Scientist: The target is the putative septation protein SpoVG from Mycoplasmatota: MQVTDVKIRKISGESRLRGVASITFDNSFVLNDIRVIEGARGIFIAMPSRKTTKGTFRDIAHPVNTETRQIIEECIKVKYQDLLDNPVEEEHEK

The starting nanobody, numbered sequentially along its chain, is: QVQLQESGGGLVQAGGSLRLSCAASGRTDYIEYMGWFRQAPGKEREFVAAVRWYDGSTYNADSVKGRFTISRDNAKNTVSLQMNSLKPEDTAVYYCAAEGIARETYEGEMYWGQGTQVTVSS

Predicted complex (target, then binder):
Amino acid sequence: MQVTDVKIRKISGESRLRGVASITFDNSFVLNDIRVIEGARGIFIAMPSRKTTKGTFRDIAHPVNTETRQIIEECIKVKYQDLLDNPVEEEHEK
Amino acid sequence: QVQLQESGGGLVQAGGSLRLSCAASGRTDYIEYMGWFRQAPGKEREFVAAVRWYDGSTYNADSVKGRFTISRDNAKNTVSLQMNSLKPEDTAVYYCAAEGIARETYEGEMYWGQGTQVTVSS
């Protein structure tokens, strides 16, 4: 399973939310609403999730192994850094 | 919010081993790191070890490197600290800690357990 496209909509503001990402796998499957978050020690991603009836949150989609999670995170981090380094190539601001 | 519950402390002779465990519940935040701090009488609380939650990377303070091993169990939302080759200077209250980010505000939060006593006798 290969990441074949990454899009990030950057979010400006005071919060730690830096963007919302979409990833396409094998030119065939898109996962939307991945959150790009500034953590205490760098950027991390969070899978799209839904609030349960118990008030907790559950991912609606997630990688099932470490290799896949690392691939997704790295692809998003590289794209995010590229948007910071090359503003003329960025997605729409907002 | 995140609630943390420690277990596994106790009394052990120098050179011995203990295993601490910490379970997280009420997980409404994104958890970034989970791990352990300790505080000896009359000293400041100090970092011991942490795991980066989503990829399993580990970090150890120099004073425990090679002796303590932190591990996680994502299925049970727990971290464990295996403490080997214990020394009297490891005597302290050990606190489980988690660094989280609130889902609705994206503000950083630090969560703490109540602490568990580890005593290493000579």

All structures and outcomes here are computed predictions, unconfirmed by experiment.

What does I101T+Y106M do to the binder?

Colleague: Both CDR3 residues rest against target R16 and I37. I101 also meets target F44, while Y106 meets L17 and hydrogen-bonds to R35. The pair is predicted to be very harmful, leaving no reliable pose. Lost nonpolar packing is a likely cause, though neither mutation can be singled out.

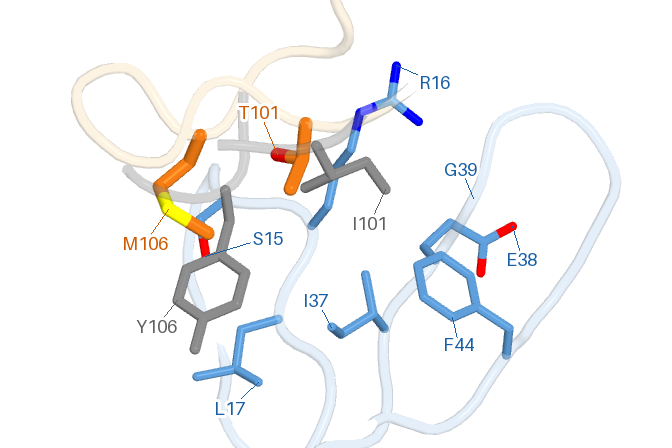
I101T+Y106M overlaid on the parent's pose near target R16, L17, I37 and F44, with old side chains gray, new ones orange and target residues blue. In every panel, a dashed line is a polar contact in that particular model; some don't hold up in repeat predictions, and the text doesn't count them.

Scientist: What about Y54E+Y59D, in CDR2?

Colleague: Y54 lies against target F44, R69 and E73, while Y59 has no lasting contact. The variant is predicted to be harmless but no better, so the parent stays. E54 forms a salt bridge with target R69, and binder E104 gains one with target K51, perhaps offsetting the lost ring.

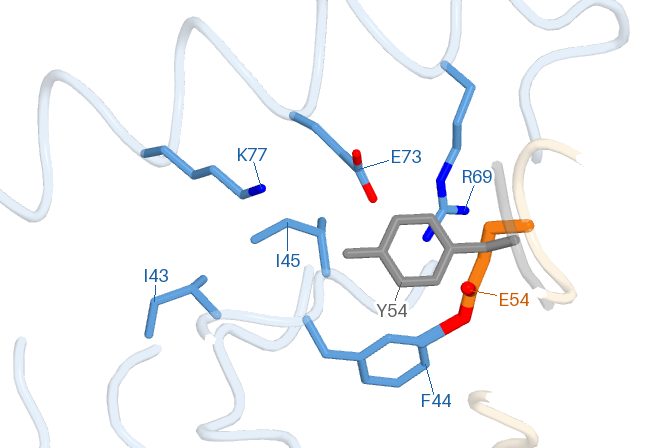
Y54E beside target F44, R69, E73 and K77.

Scientist: And Y59D alone?

Colleague: That tyrosine has no stable partner, and replacing it is predicted to be harmless, with no gain to keep. The aspartate finds no partner either, which probably explains it.

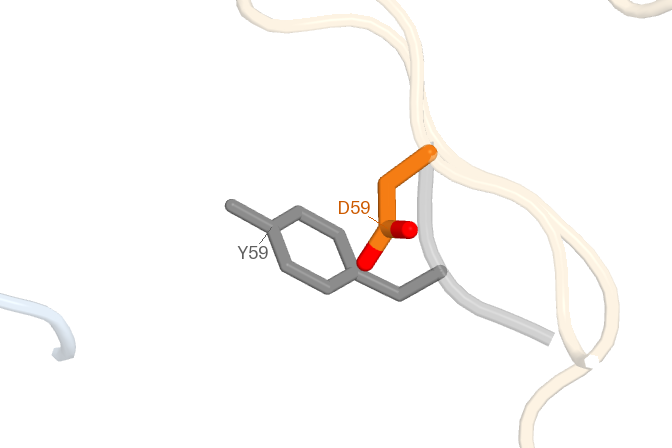
Y59D, with no target residue near enough to draw.

Scientist: What happens with E32G, in CDR1?

Colleague: E32 sits against target G39, A40 and F44 and hydrogen-bonds to the A40 backbone. The mutation is predicted to be very helpful, and this variant becomes the parent. G32 only grazes F44, but binder F47 now meets target R41, and binder E99 reaches target G39 and switches its salt bridge from R41 to R16. Removing the side chain may let the target loop settle more snugly.

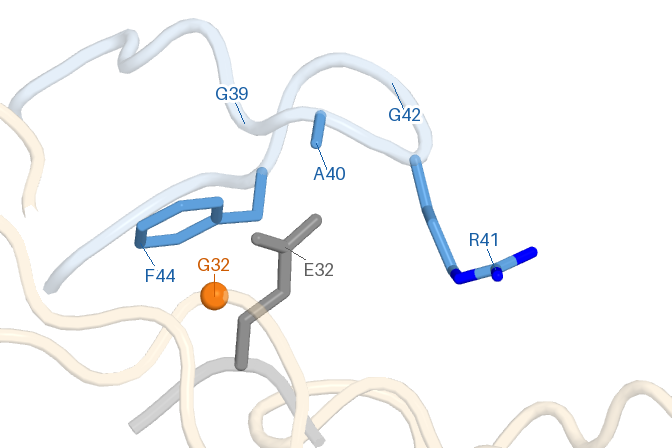
E32G beside target G39, A40, R41 and F44.

Scientist: How does E99I+R103Y fare?

Colleague: In CDR3, E99 pairs with target R16, contacts G39 and A40, and hydrogen-bonds to the A40 backbone. R103 lies on target F57 and hydrogen-bonds to S49. Together the mutations are predicted to be very harmful. No dependable pose emerges, possibly because polar interactions are disrupted at two sites.

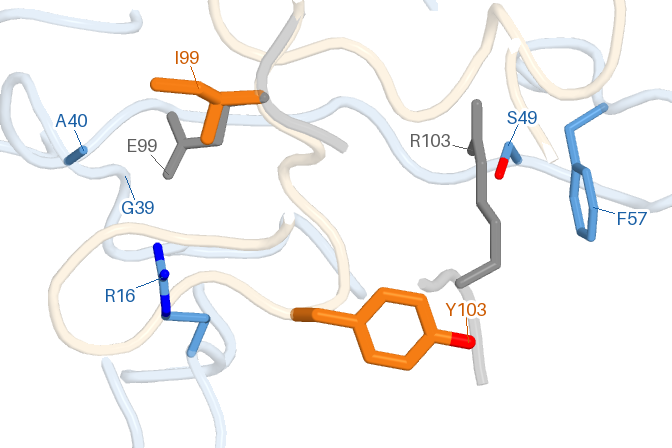
E99I+R103Y overlaid on the parent's pose near target R16, A40, S49 and F57.

Scientist: What about R103V?

Colleague: This replaces only the arginine that reaches target S49 and F57. It is predicted to be very harmful, and the binder's placement becomes uncertain. Valine is probably too short to span the gap.

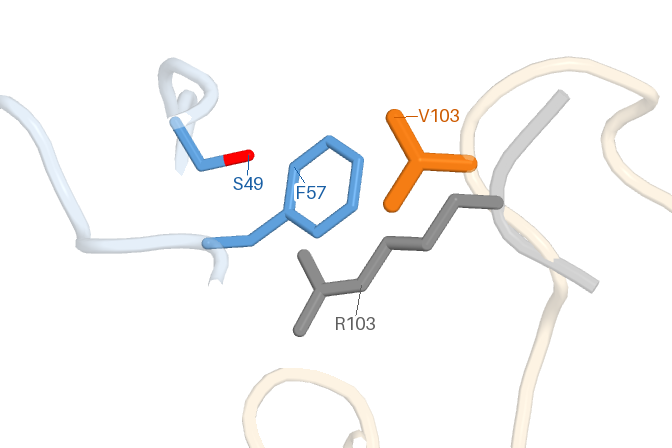
R103V beside target S49 and F57.

Scientist: And E99D?

Colleague: The glutamate links target R16 with the loop at G39 and A40. Shortening it is predicted to be very harmful. D99 keeps the loop contacts but loses the salt bridge, while binder R103 loses its bond to target S49 and binder Y106 its packing on R16. Reach seems to matter as well as charge.

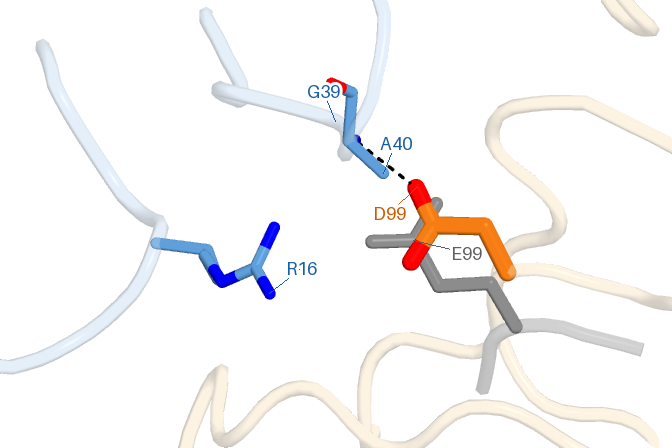
E99D beside target R16, G39 and A40.

Scientist: What does G108E do?

Colleague: This CDR3 glycine just brushes target R16. Glutamate there is predicted to be very harmful. With no trustworthy pose, contacts cannot explain why, but the loop may need glycine's small size or flexibility.

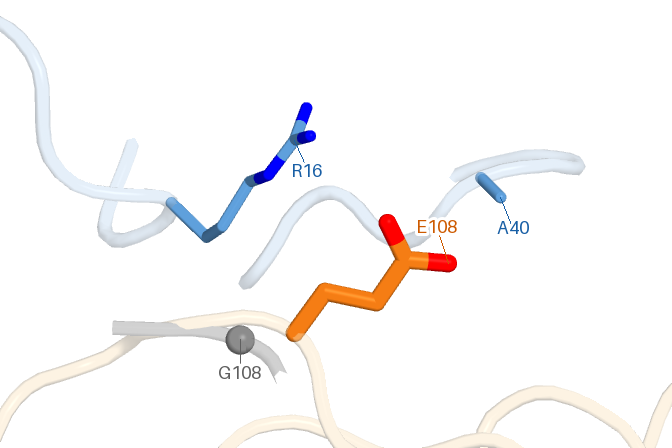
G108E beside target R16 and A40.

Scientist: How about G32W?

Colleague: G32 makes only glancing contact with target F44. Tryptophan is predicted to be very harmful and yields no clear pose. Its bulk plausibly crowds the neighbouring target loop.

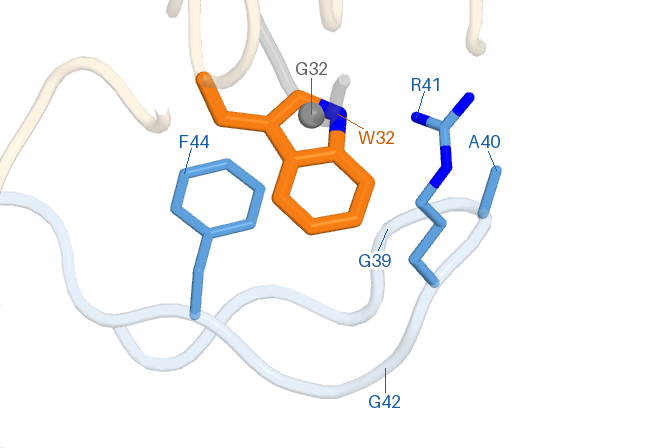
G32W beside target G39, A40, R41 and F44.

Scientist: And I31V, next door?

Colleague: I31 hardly reaches target F44. Trimming it by one carbon is predicted to be very harmful, leaving the pose unresolved. So faint a contact does not explain that; the isoleucine might support the shape of CDR1.

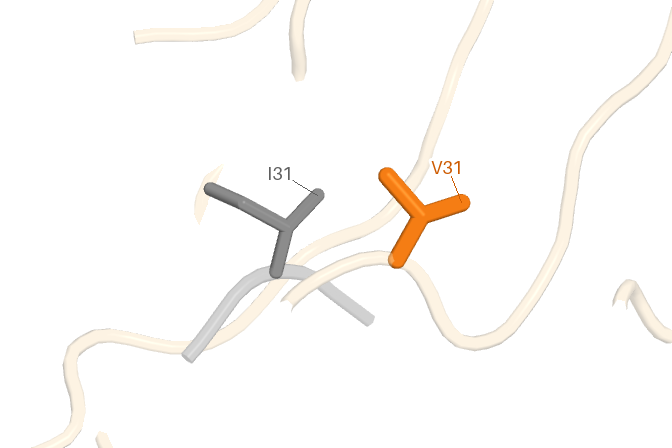
I31V, with no target residue near enough to draw.

Scientist: What does Y54E+Y59D do in the parent carrying G32?

Colleague: Here Y54 rests only on target F44, and Y59 skims R41. The pair is predicted to be helpful and joins E32G in the new parent. E54 keeps F44, hydrogen-bonds to the target I45 backbone and forms a salt bridge with K77, despite lying against the like-charged E73. D59 pairs with target R41. The same mutations were neutral earlier, so G32 may position the binder to make these bridges, though their separate shares are unknown.

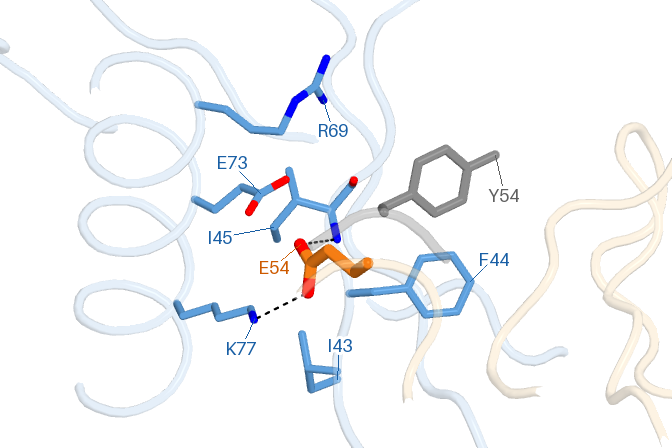
Y54E beside target F44, I45, E73 and K77.

Scientist: What about A50G, in CDR2?

Colleague: The alanine's methyl group touches target R41. Removing it is predicted to be harmful. Binder positions 50 and 47 both lose their packing on R41, although binder Y33 gains a hydrogen bond to it. The methyl probably helps seat that arginine.

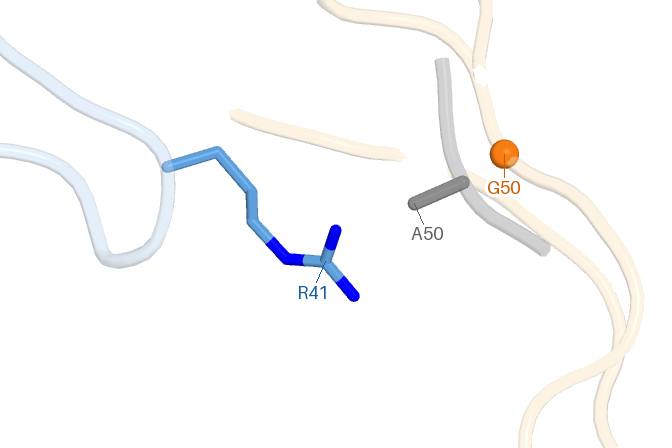
A50G beside target R41.

Scientist: How does Y30Q+G32R turn out?

Colleague: In CDR1, Y30 covers target I37, F44 and A46, while G32 lightly touches F44. The combination is predicted to be very harmful, with no reliable pose. Losing the ring from a nonpolar patch, crowding position 32, or both could be responsible.

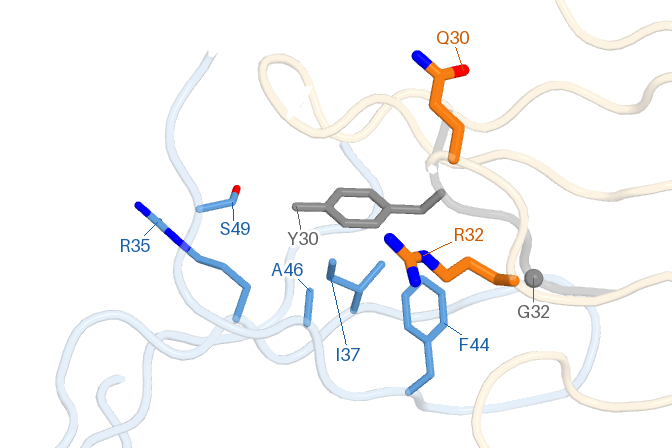
Y30Q+G32R beside target I37, F44 and A46.

Scientist: And R103G?

Colleague: In this parent, R103 simply lies against target F57. Glycine is predicted to be very harmful, and the binder has no convincing placement. As with valine, the likely problem is the loss of a long side chain across that ring.

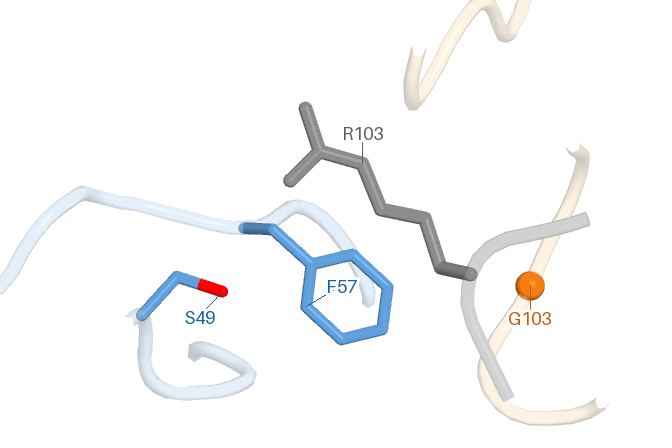
R103G overlaid on the parent's pose near target S49 and F57.

Scientist: What comes of Y30K+R103E?

Colleague: Y30 sits on target I37, F44 and A46, and R103 on target F57. This variant is predicted to be very harmful and gives no dependable pose. It puts a charge on a nonpolar patch and reverses another, and either might be enough.

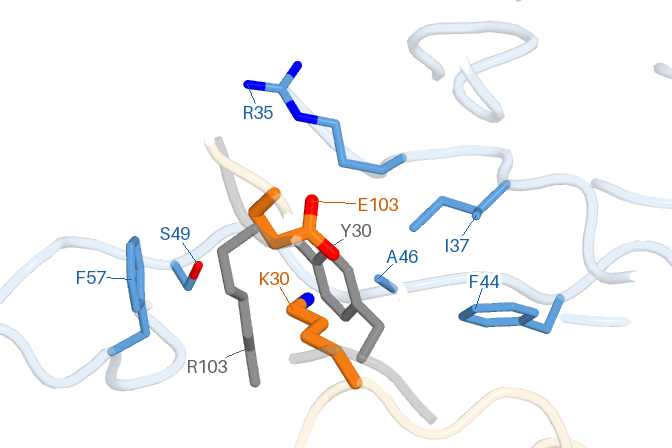
Y30K+R103E overlaid on the parent's pose near target I37, F44, A46 and F57.

Scientist: And Y30G+R103L?

Colleague: The same contacts, around target F44 and on F57, are involved. These mutations are also predicted to be very harmful, with the pose uncertain. Glycine offers no side chain for packing, and leucine lacks arginine's length and charge, but their effects cannot be separated.

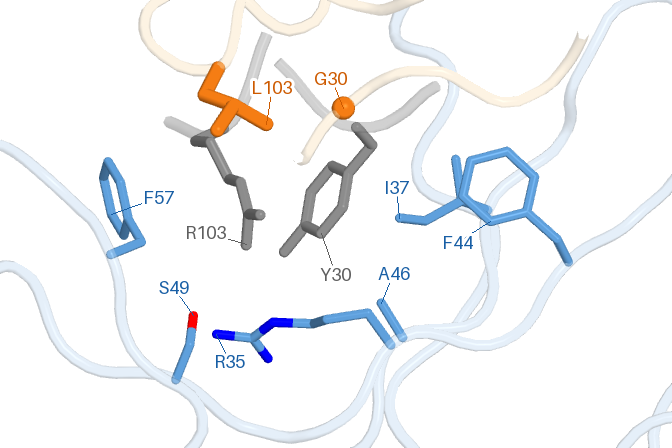
Y30G+R103L overlaid on the parent's pose near target I37, F44, A46 and F57.

Scientist: What does Y30F do?

Colleague: It removes the hydroxyl from the ring covering target I37, F44 and A46. That is predicted to be very harmful. The pose shifts, F30 makes no lasting contact, and binder A50 and R52 let go of target R41, with R52 moving to F44 and E73. Y30 shows no hydrogen bond to the target, so its contacts do not explain why the hydroxyl matters.

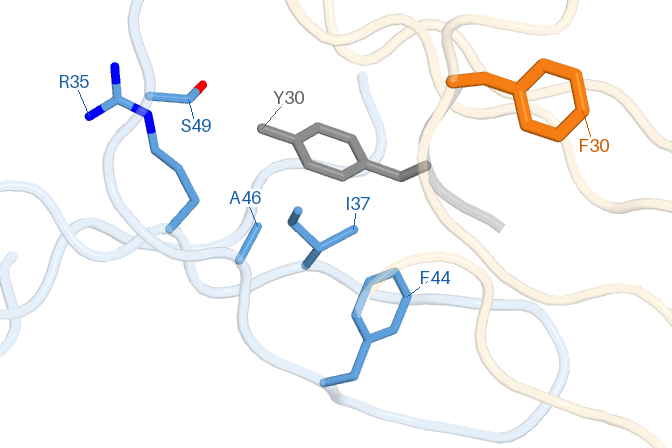
Y30F beside target R35, I37, F44 and A46.

Scientist: How about G32D+E54L?

Colleague: G32 grazes target F44, while E54 engages target F44, I45, E73 and K77. The pair is predicted to be very harmful. D32 contacts G39, F44 and the A40 backbone, much as the original glutamate did, and L54 finds no steady partner. Binder F47 and A50 lose target R41, and binder R52 loses its bond to the target I43 backbone. Renewed crowding at 32 and lost polar contacts at 54 may both contribute.

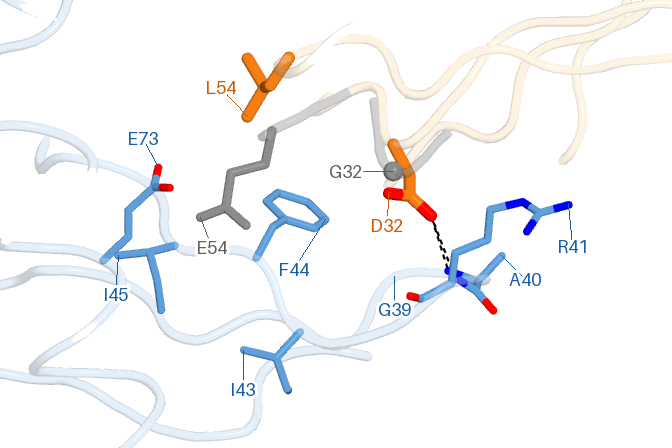
G32D+E54L beside target G39, A40, F44, I45 and E73.

Scientist: Which design is best overall?

Colleague: The one carrying E32G+Y54E+Y59D, predicted to be far better than the start, with a confidently modelled interface: QVQLQESGGGLVQAGGSLRLSCAASGRTDYIGYMGWFRQAPGKEREFVAAVRWEDGSTDNADSVKGRFTISRDNAKNTVSLQMNSLKPEDTAVYYCAAEGIARETYEGEMYWGQGTQVTVSS

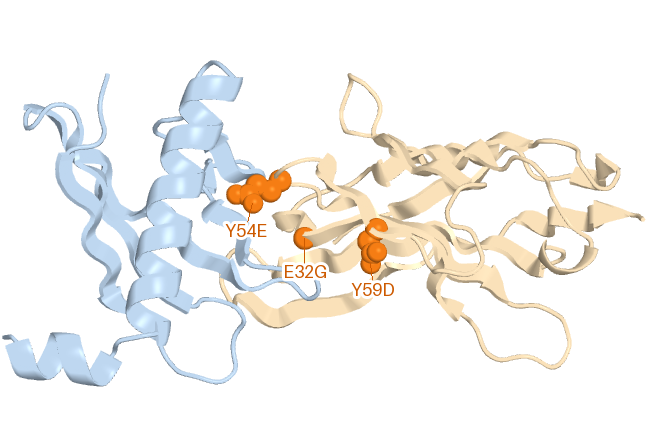
The final complex, with the target pale blue, the binder pale orange and the side chains that differ from the start as orange spheres.

Scientist: So what does this target want from a binder?

Colleague: The predictions favor covering the nonpolar surface around target I37 and F44 with tyrosine at binder position 30, supported by I101 and Y106, although those two are changed only as a pair. They favor a long arginine at 103 against target F57, and glycine at 32 beside the target loop.

Around that core, they favor acids that reach the target's basic residues: binder E99 to R16, E54 to K77, D59 to R41 and E104 to K51. Target R41 is also cradled by binder Y33, F47, A50 and R52. The acids at 54 and 59 help as a pair, and only with G32 in place.

They disfavor bulk at binder position 32, glutamate at 108, shorter side chains at 50 or 103, and even the conservative-looking Y30F, I31V and E99D.